Nanobody design against a Caerostris darwini calponin homology protein

The site posed a problem of mixed chemistry: a binder had to cover leucine, valine, phenylalanine and proline side chains while accommodating histidine, asparagine and basic residues among them. These lay on helices and loops of leucine-rich repeat and calponin homology domain-containing protein 1 from Caerostris darwini.

Target sequence, possibly a single domain: MRRELDKAREEQELISQLREILESRLKLKLPTDLESALNDGVFLCHLANNIRANSVTCIHVPSPTVPKLTVAKCRRNADNFLEACRRLGVPNDLLCSPQDILGEQGGLVRIAITVQELTTQCSKT

Starting nanobody (VHH, 118 residues): QVQLVETGGGLVQPGGSLKLSCAASGSISNTLLTGWYRQAPGKQRELVATMNGDGSTYSEDSVKGRFTISRDNAKNTVYLQMNSLKPEDTAVYYCNALIYQGRLIEYWGQGTQVTVSS

Backbone model:
């Protein structure tokens, strides 16, 4: 009984830390639904570039005339973010999956672990 | 609706200077990133310099030390100061901004021509 409450509290803390990293680094306020905000991969790719410049060279971004990305473009953003994390030293066992980013099944905890490790690896320089 | 308009391009001799301006119409209060790109004839558009919302900047190695990106928030204007210009800098220069409007949306200007020739 206490184990489930402790796990839920730990997961909420990880998600809160993810929001703080994103908002403080990107200087934007993100919506309450963080899963939906991250599921096109755009914020995560820009986070990687904020942490280490030019880490993701191709980011598919919506425009006024094409305001919604295709699933394929969202997946490419997610893949590019994860490849940047790998190149910057995030261990494979701490990398989330593209499915965690695309927002289908509550991947925020795994995203948070990946992002926290990315910030740790890049602060060692 | 945001529109970006570049000015300040022109013809200049090698070693000369130009200052490009990118004026935004409409609100840019939620801007993640502003930047300058360039495209030479027959080449792909390439990044030149960017500025984050916190004012930190990045410049490509080919222009580092010669080009400086800056911003005047009161005028909603981003600048590119270009010094020690070389013929290789000849291109159309585009202003770019990523603005949060429910999602990050990318805006581009129409471009301004910079020509460096003797």
């Amino acid at each position: 009984m206490r184990r489930e409450l402790d796990k839920a509290r730990e997961e909420q803390e990880l998600i809160s830390q993810l929001r703080e990293i994103l908002e403080s680094r990107l200087k934007l306020k993100l919506p309450t639904d963080l899963e939906s905000a991250l599921n096109d991969g755009v914020f995560l790719c820009h986070l990687a570039n904020n942490i280490r410049a030019n880490s993701v060279t191709c980011i598919h971004v919506p425009s006024p005339t094409v305001p919604k990305l295709t699933v394929a473009k969202c997946r490419r953003n997610a893949d590019n973010f994860l490849e940047a994390c790998r190149r910057l030293g995030v261990p494979n066992d701490l990398l989330c999956s593209p499915q965690d980013i695309l927002g289908e099944q509550g991947g925020l905890v795994r995203i948070a672990i990946t992002v926290q490790e990315l910030t740790t690896q890049c602060s060692k320089t | 609706q945001v529109q970006l308009v570049e000015t300040g391009g022109g013809l200049v001799q090698p070693g000369g200077s130009l200052k490009l301006s990118c004026a935004a119409s409409g609100s840019i209060s939620n801007t993640l990133l502003t930047g300058w790109y360039r495209q030479a004839p027959g080449k792909q558009r390439e990044l030149v310099a960017t500025m984050n919302g916190d004012g930190s900047t990045y410049s490509e190695d080919s222009v580092k030390g010669r080009f400086t990106i800056s911003r005047d928030n009161a005028k909603n204007t981003v600048y590119l100061q270009m010094n020690s210009l070389k013929p290789e800098d000849t291109a159309v220069y585009y202003c770019n901004a990523l603005i949060y409007q429910g999602r990050l949306i990318e805006y581009w200007g129409q471009g301004t021509q910079v020509t460096v020739s003797s």

Numbering ran sequentially along each chain, without an antibody scheme. All structures and binding outcomes were computational estimates, and none was measured. A script chose the mutations and applied them to the best nanobody so far, called the template, which was replaced only when a design outranked it.

Design 1. The N30L+D54H+L98M variant was predicted to bind far worse than the starting template. Binder N30 had grazed target L28, D54 had rested against target K27, and L98 against target H46. The variant could not be placed reliably, so its contacts were unknown. Removing an acid beside a lysine may have hurt, but no mutation was isolated.

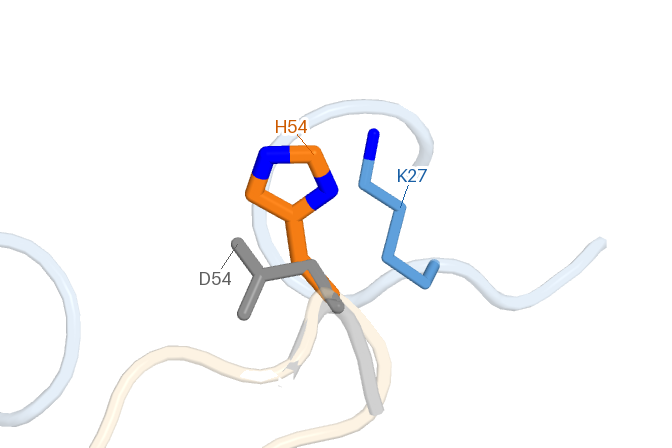
D54H beside target K27, overlaid on the template's pose, with the old side chain gray, the new one orange and the target blue. Each close-up shows one of several predicted models, with close polar atoms joined by dashes; the text follows the consensus of the predictions, so the two can differ.

Design 2. Carrying R103N+I105W, the binder was expected to bind worse than the template. In CDR3, R103 had formed a salt bridge with target D40 and hydrogen bonds to target N39 and the S36 backbone, while I105 had lain along target P62, S63 and P64. No dependable pose emerged. Asparagine lacked arginine's charge and reach, and tryptophan may have crowded the target loop.

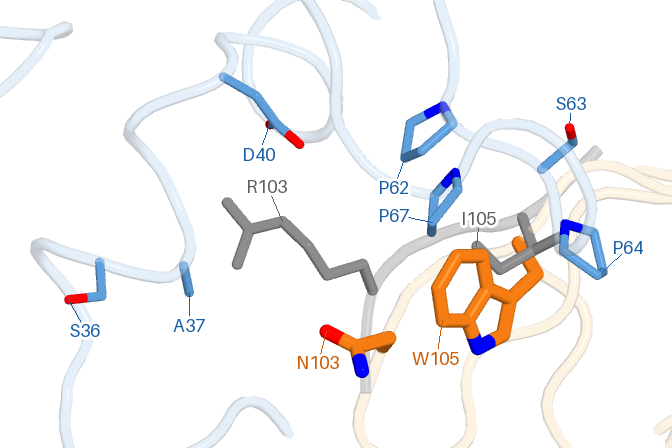
R103N and I105W with target S36, D40, P62, S63 and P64.

Design 3. For L32I+L33A+D54L, predicted binding deteriorated sharply. In CDR1, L32 had nestled among target L26, L28 and H46, with L33 just reaching that histidine. The model found no convincing arrangement for the variant. Trimming binder position 33 or putting leucine beside target K27 could have been costly, though the effects were inseparable.

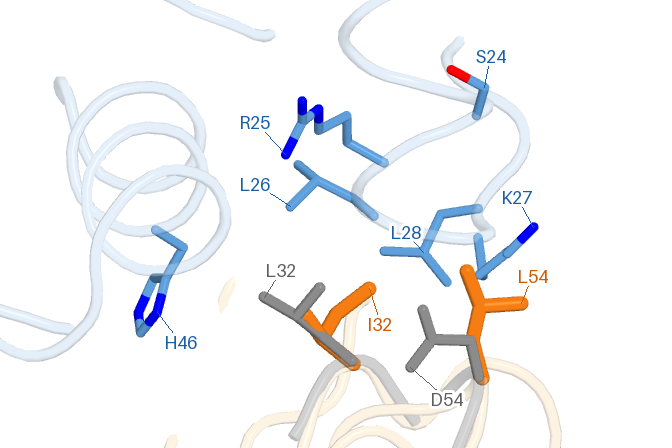
L32I and D54L on the template's pose, with target L26, K27, L28 and H46.

Design 4. Variant Y100R+E106D gave a large loss of predicted affinity. Binder Y100 had covered target L28, P31 and F43, and E106 had touched target V61 while sharing a backbone hydrogen bond with target P62. The new pose was uncertain. Arginine plausibly suited the nonpolar patch poorly, and the shorter aspartate offered less surface for packing.

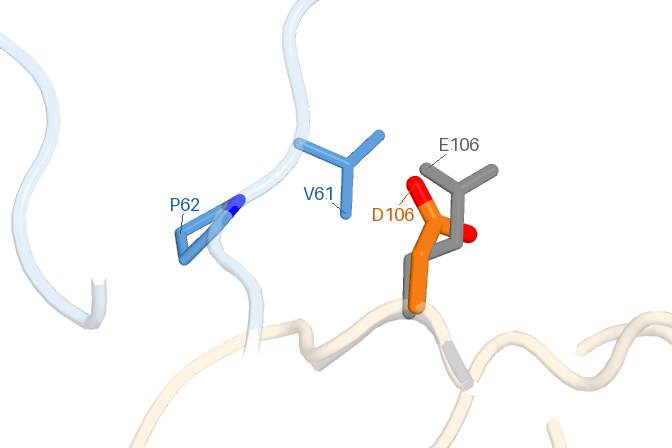
E106D on the template's pose, with target V61 and P62.

Design 5. With G53R+L98Y+E106T, the nanobody was modelled as a much weaker binder. Binder G53 had only skimmed target K27, while L98 and E106 had met target H46 and V61 respectively. No trustworthy complex resulted. Possible causes included arginine approaching a like charge, tyrosine crowding the histidine, and branched threonine disturbing the backbone pairing with target P62.

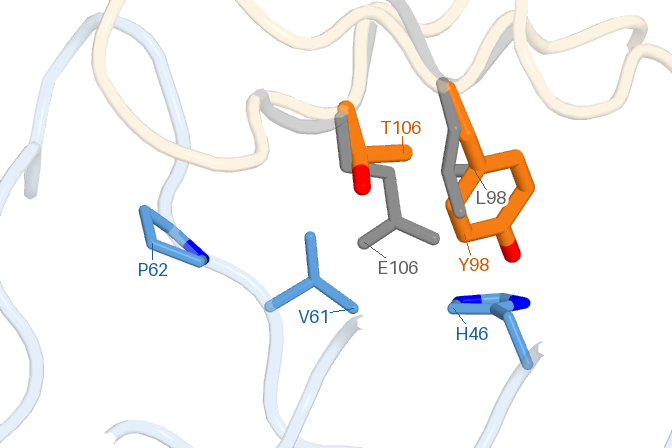
L98Y and E106T on the template's pose, with target H46, V61 and P62.

Design 6. The L104D+Y107N variant bound the target far worse in the prediction. Binder L104 had sat against target V42 and F43, and Y107 against target P64. Although the variant's placement was unresolved, both mutations put small polar groups where nonpolar surfaces had met, and burying aspartate would probably have carried a steep desolvation cost.

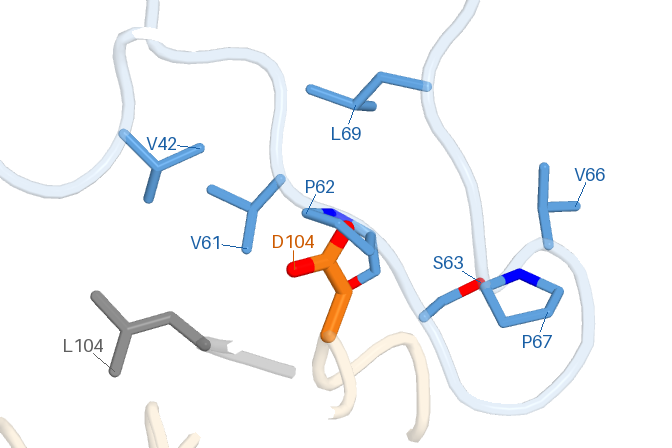
L104D on the template's pose, with target V42, V61, P62 and nearby residues.

Design 7. Carrying D54E+L104W, the binder was computed to bind far worse than the template. It had no reliable pose. Glutamate preserved the negative charge near target K27, and tryptophan kept a hydrophobic group for target V42 and F43. Both were larger than the residues they replaced, suggesting a problem of fit at one or both positions.

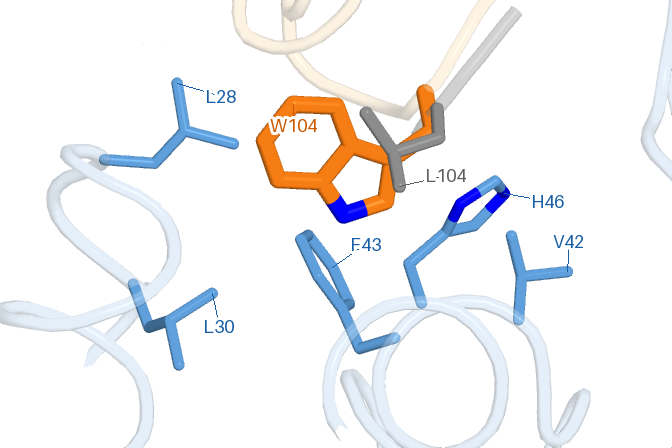
L104W on the template's pose, with target L28, V42, F43 and H46.

Design 8. For T57Y+L98N+I105T, predicted binding improved, and this design became the template. Binder N98 kept contact with target H46, added a hydrogen bond to it and reached target V61. Binder Y57 brushed target A53, where threonine had lacked a steady partner, and T105 held target S63 and P64 but released P62. Elsewhere, binder L32 traded target L26 for F43, L33 settled against target H46, N52 hydrogen-bonded to the target N49 backbone, and D54 left target K27. Closer engagement of the histidine may have contributed.

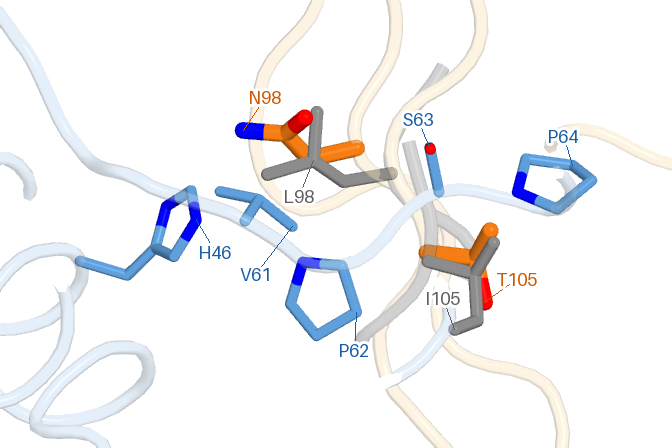
L98N and I105T with target H46, V61, P62, S63 and P64.

Design 9. Variant L33E+Y100K+R103K showed a steep fall in predicted affinity. Binder L33 had contacted target H46, Y100 had covered target L28 and F43 and hydrogen-bonded to the K29 backbone, and R103 by then only grazed target P67. No clear binding mode remained, perhaps because charges had replaced two largely nonpolar contacts.

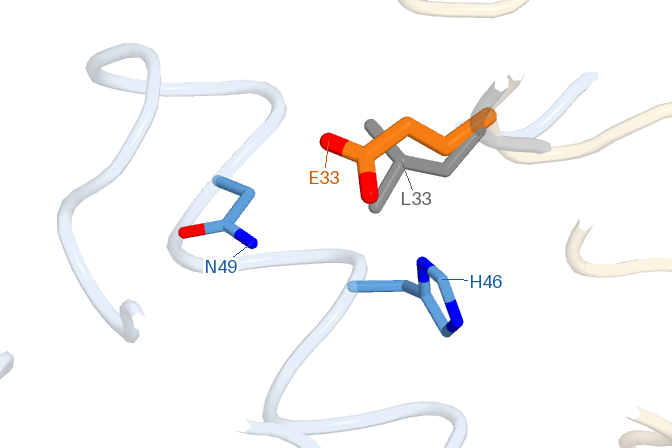
L33E on the template's pose, with target H46 and N49.

Design 10. With L32I+N52Y, the nanobody was predicted to be a stronger binder, and both mutations were carried forward. In CDR2, Y52 exchanged asparagine's backbone bond for packing across target L26, H46, N49 and N50, with hydrogen bonds to the histidine's side chain and backbone. Binder I32 touched target L26 instead of F43. Binder D54 regained target K27 and hydrogen-bonded to target N50, while Y100 lost its bond to target K29. Tyrosine's broad ring and polar tip seemed suited to this mixed surface, though N52Y was never tested alone.

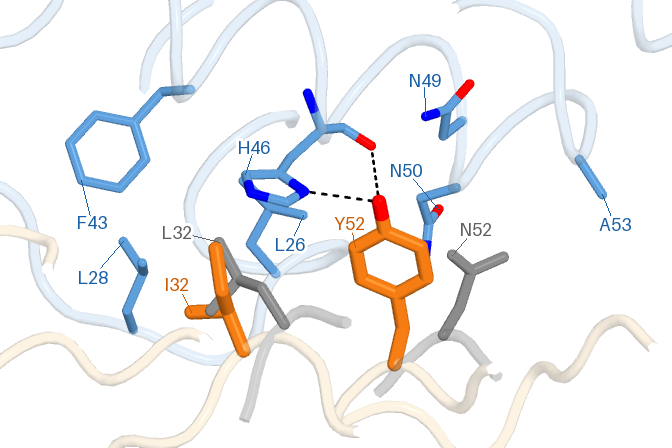
L32I and N52Y with target L26, L28, F43, H46, N49 and N50.

Design 11. The D54A+S56Y+Y107V variant was expected to bind much worse. Binder D54 had engaged target K27 and N50, S56 had lightly touched that asparagine, and Y107 had leaned on target P64. The new contacts could not be established. Alanine could not keep aspartate's side-chain interactions, and added bulk at position 56 or the missing ring at 107 may also have mattered.

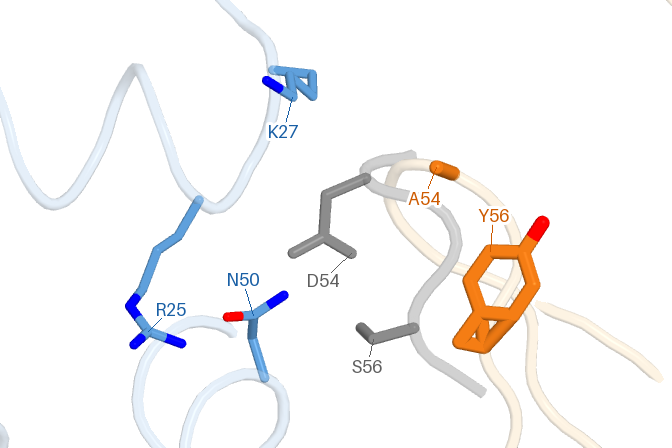
D54A and S56Y on the template's pose, with target R25, K27 and N50.

Design 12. Carrying L33V+N98L+L104P, the binder bound better in the model and became the template. Binder V33 still met target H46, and P104 still met target V42 and F43. The restored L98 gave up the hydrogen bond to target H46 but lay against both it and V61. Binder I32 gained target F43, while Y52 lost its bond to the histidine's backbone. Compact nonpolar packing, perhaps helped by proline stiffening CDR3, apparently outweighed the lost bonds.

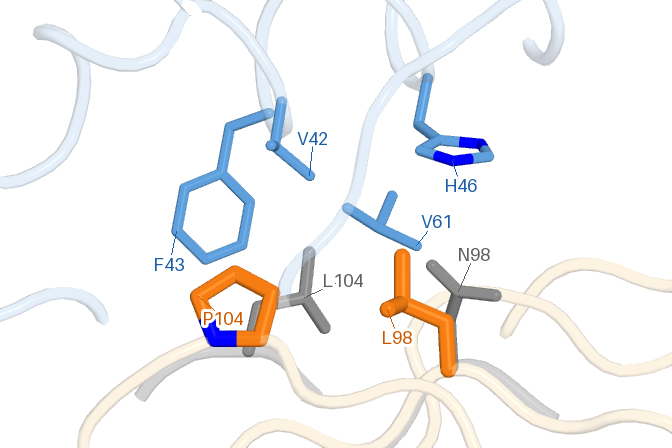
N98L and L104P with target V42, F43, H46 and V61.

Design 13. For Y58I+E106G, computed binding deteriorated. Binder Y58 had covered target A53 and N54, whereas isoleucine merely brushed target N49 and N50. Binder G106 kept the backbone bond to target P62 but lost V61. Although binder L47 took over the tyrosine's partners, I32 and V33 left target H46 and Y52 lost its hydrogen bond there, which may explain the decline.

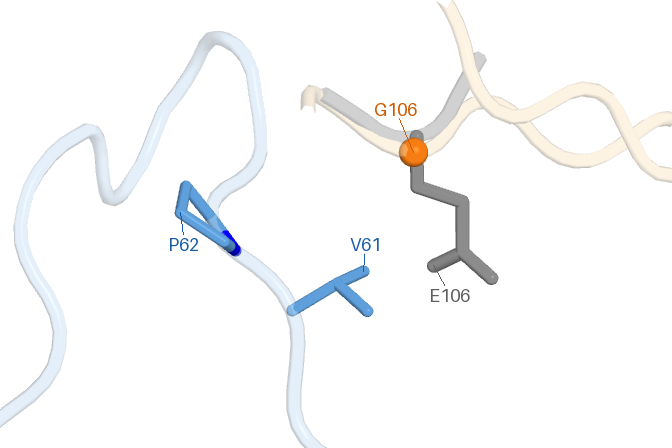
E106G with target V61 and P62.

Design 14. Variant V33Y+D54R+P104Q brought a large predicted loss of affinity. Binder V33 had adjoined target H46, D54 had contacted target R25, K27 and N50, and P104 had covered target V42 and F43. Without a credible pose, the candidate causes were crowding at the histidine, repulsion from the basic pair and an amide on the hydrophobic patch.

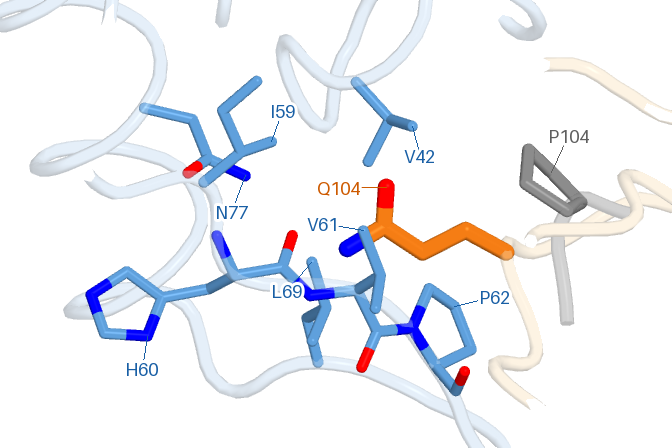
P104Q on the template's pose, with target V42, V61, P62 and nearby residues.

Design 15. With G53R+Y107L, the nanobody was computed to be a far weaker binder. Yet binder R53 lay against target K27 and hydrogen-bonded to its backbone, where glycine had hardly touched, and L107 retained target P64. Meanwhile binder I32 and V33 lost target H46, and L98 lost target V61. Those losses may have outweighed the gains, which also included binder I32 reaching target L26 and Y52 bonding to the histidine's backbone.

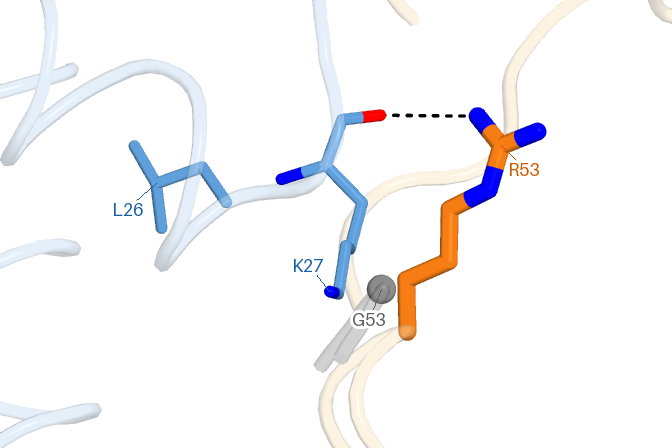
G53R with target L26 and K27.

Design 16. The Y52G+Y107N variant was predicted to bind far worse. Binder Y52 had spanned target L26, H46, N49 and N50, and Y107 had rested on target P64. The prediction settled on no firm pose, plausibly because removing both rings stripped packing from separate parts of the interface.

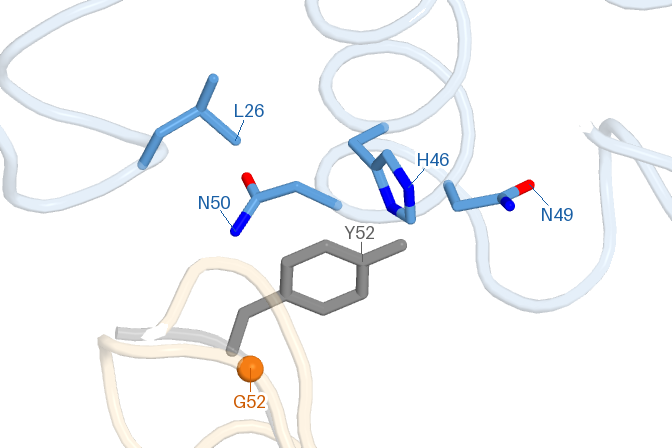
Y52G with target L26, H46, N49 and N50.

Design 17. Carrying G53R+T105D, the binder was modelled as binding much worse than the template. Binder G53 had skirted target L26 and K27, and T105 had contacted target S63 and P64. The variant's position was indeterminate. Aspartate may have packed poorly, and CDR2 may have needed glycine's flexibility, although G53R always came with other mutations.

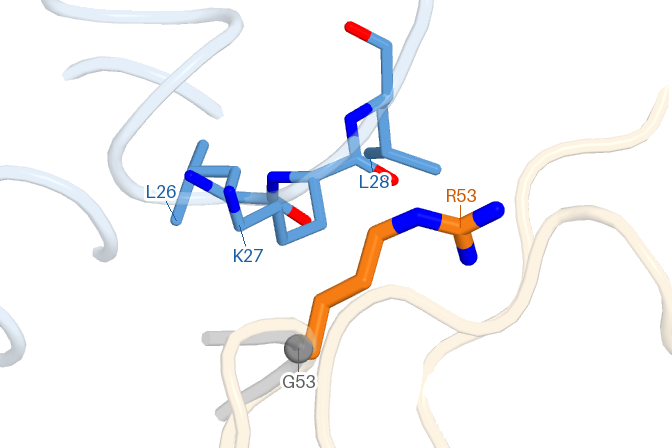
G53R on the template's pose, with target L26, K27 and L28.

Design 12 was the best overall, with a confidently modelled interface and far better predicted binding than the start. Its net mutations were L32I+L33V+N52Y+T57Y+L104P+I105T.

Final sequence: QVQLVETGGGLVQPGGSLKLSCAASGSISNTIVTGWYRQAPGKQRELVATMYGDGSYYSEDSVKGRFTISRDNAKNTVYLQMNSLKPEDTAVYYCNALIYQGRPTEYWGQGTQVTVSS

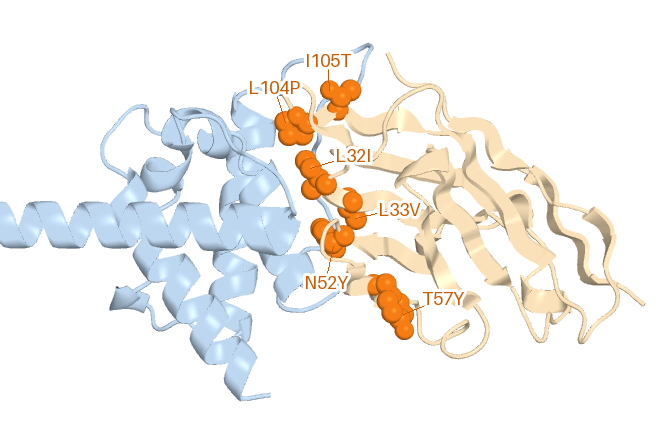
The final complex, with the target pale blue, the binder pale orange and side chains differing from the start as orange spheres.

The predictions favored a binder that surrounded target H46 with modest aliphatic side chains at positions 32, 33 and 98, plus a tyrosine at 52 that could both pack and hydrogen-bond. The neighboring hydrophobic patch of target L28, V42 and F43 was best served by an aromatic residue at binder position 100 and a compact nonpolar one at 104.

At the edges, the favored binder kept D54 beside target R25, K27 and N50, S56 hydrogen-bonded to target N50, and Y58 over target A53 and N54. Along the target loop from V61 to P64, it used T105, E106 and Y107, combining side-chain packing with a backbone hydrogen bond.

The predictions disfavored designs with charged or polar replacements at binder positions 100 and 104, large rings at 33, 98, 104 or 105, arginine at 53, or the loss of D54 or Y107. Because mutations always came in groups, these preferences remained inferences. Overall, the models appeared to reward close packing around target H46 more than extra hydrogen bonds.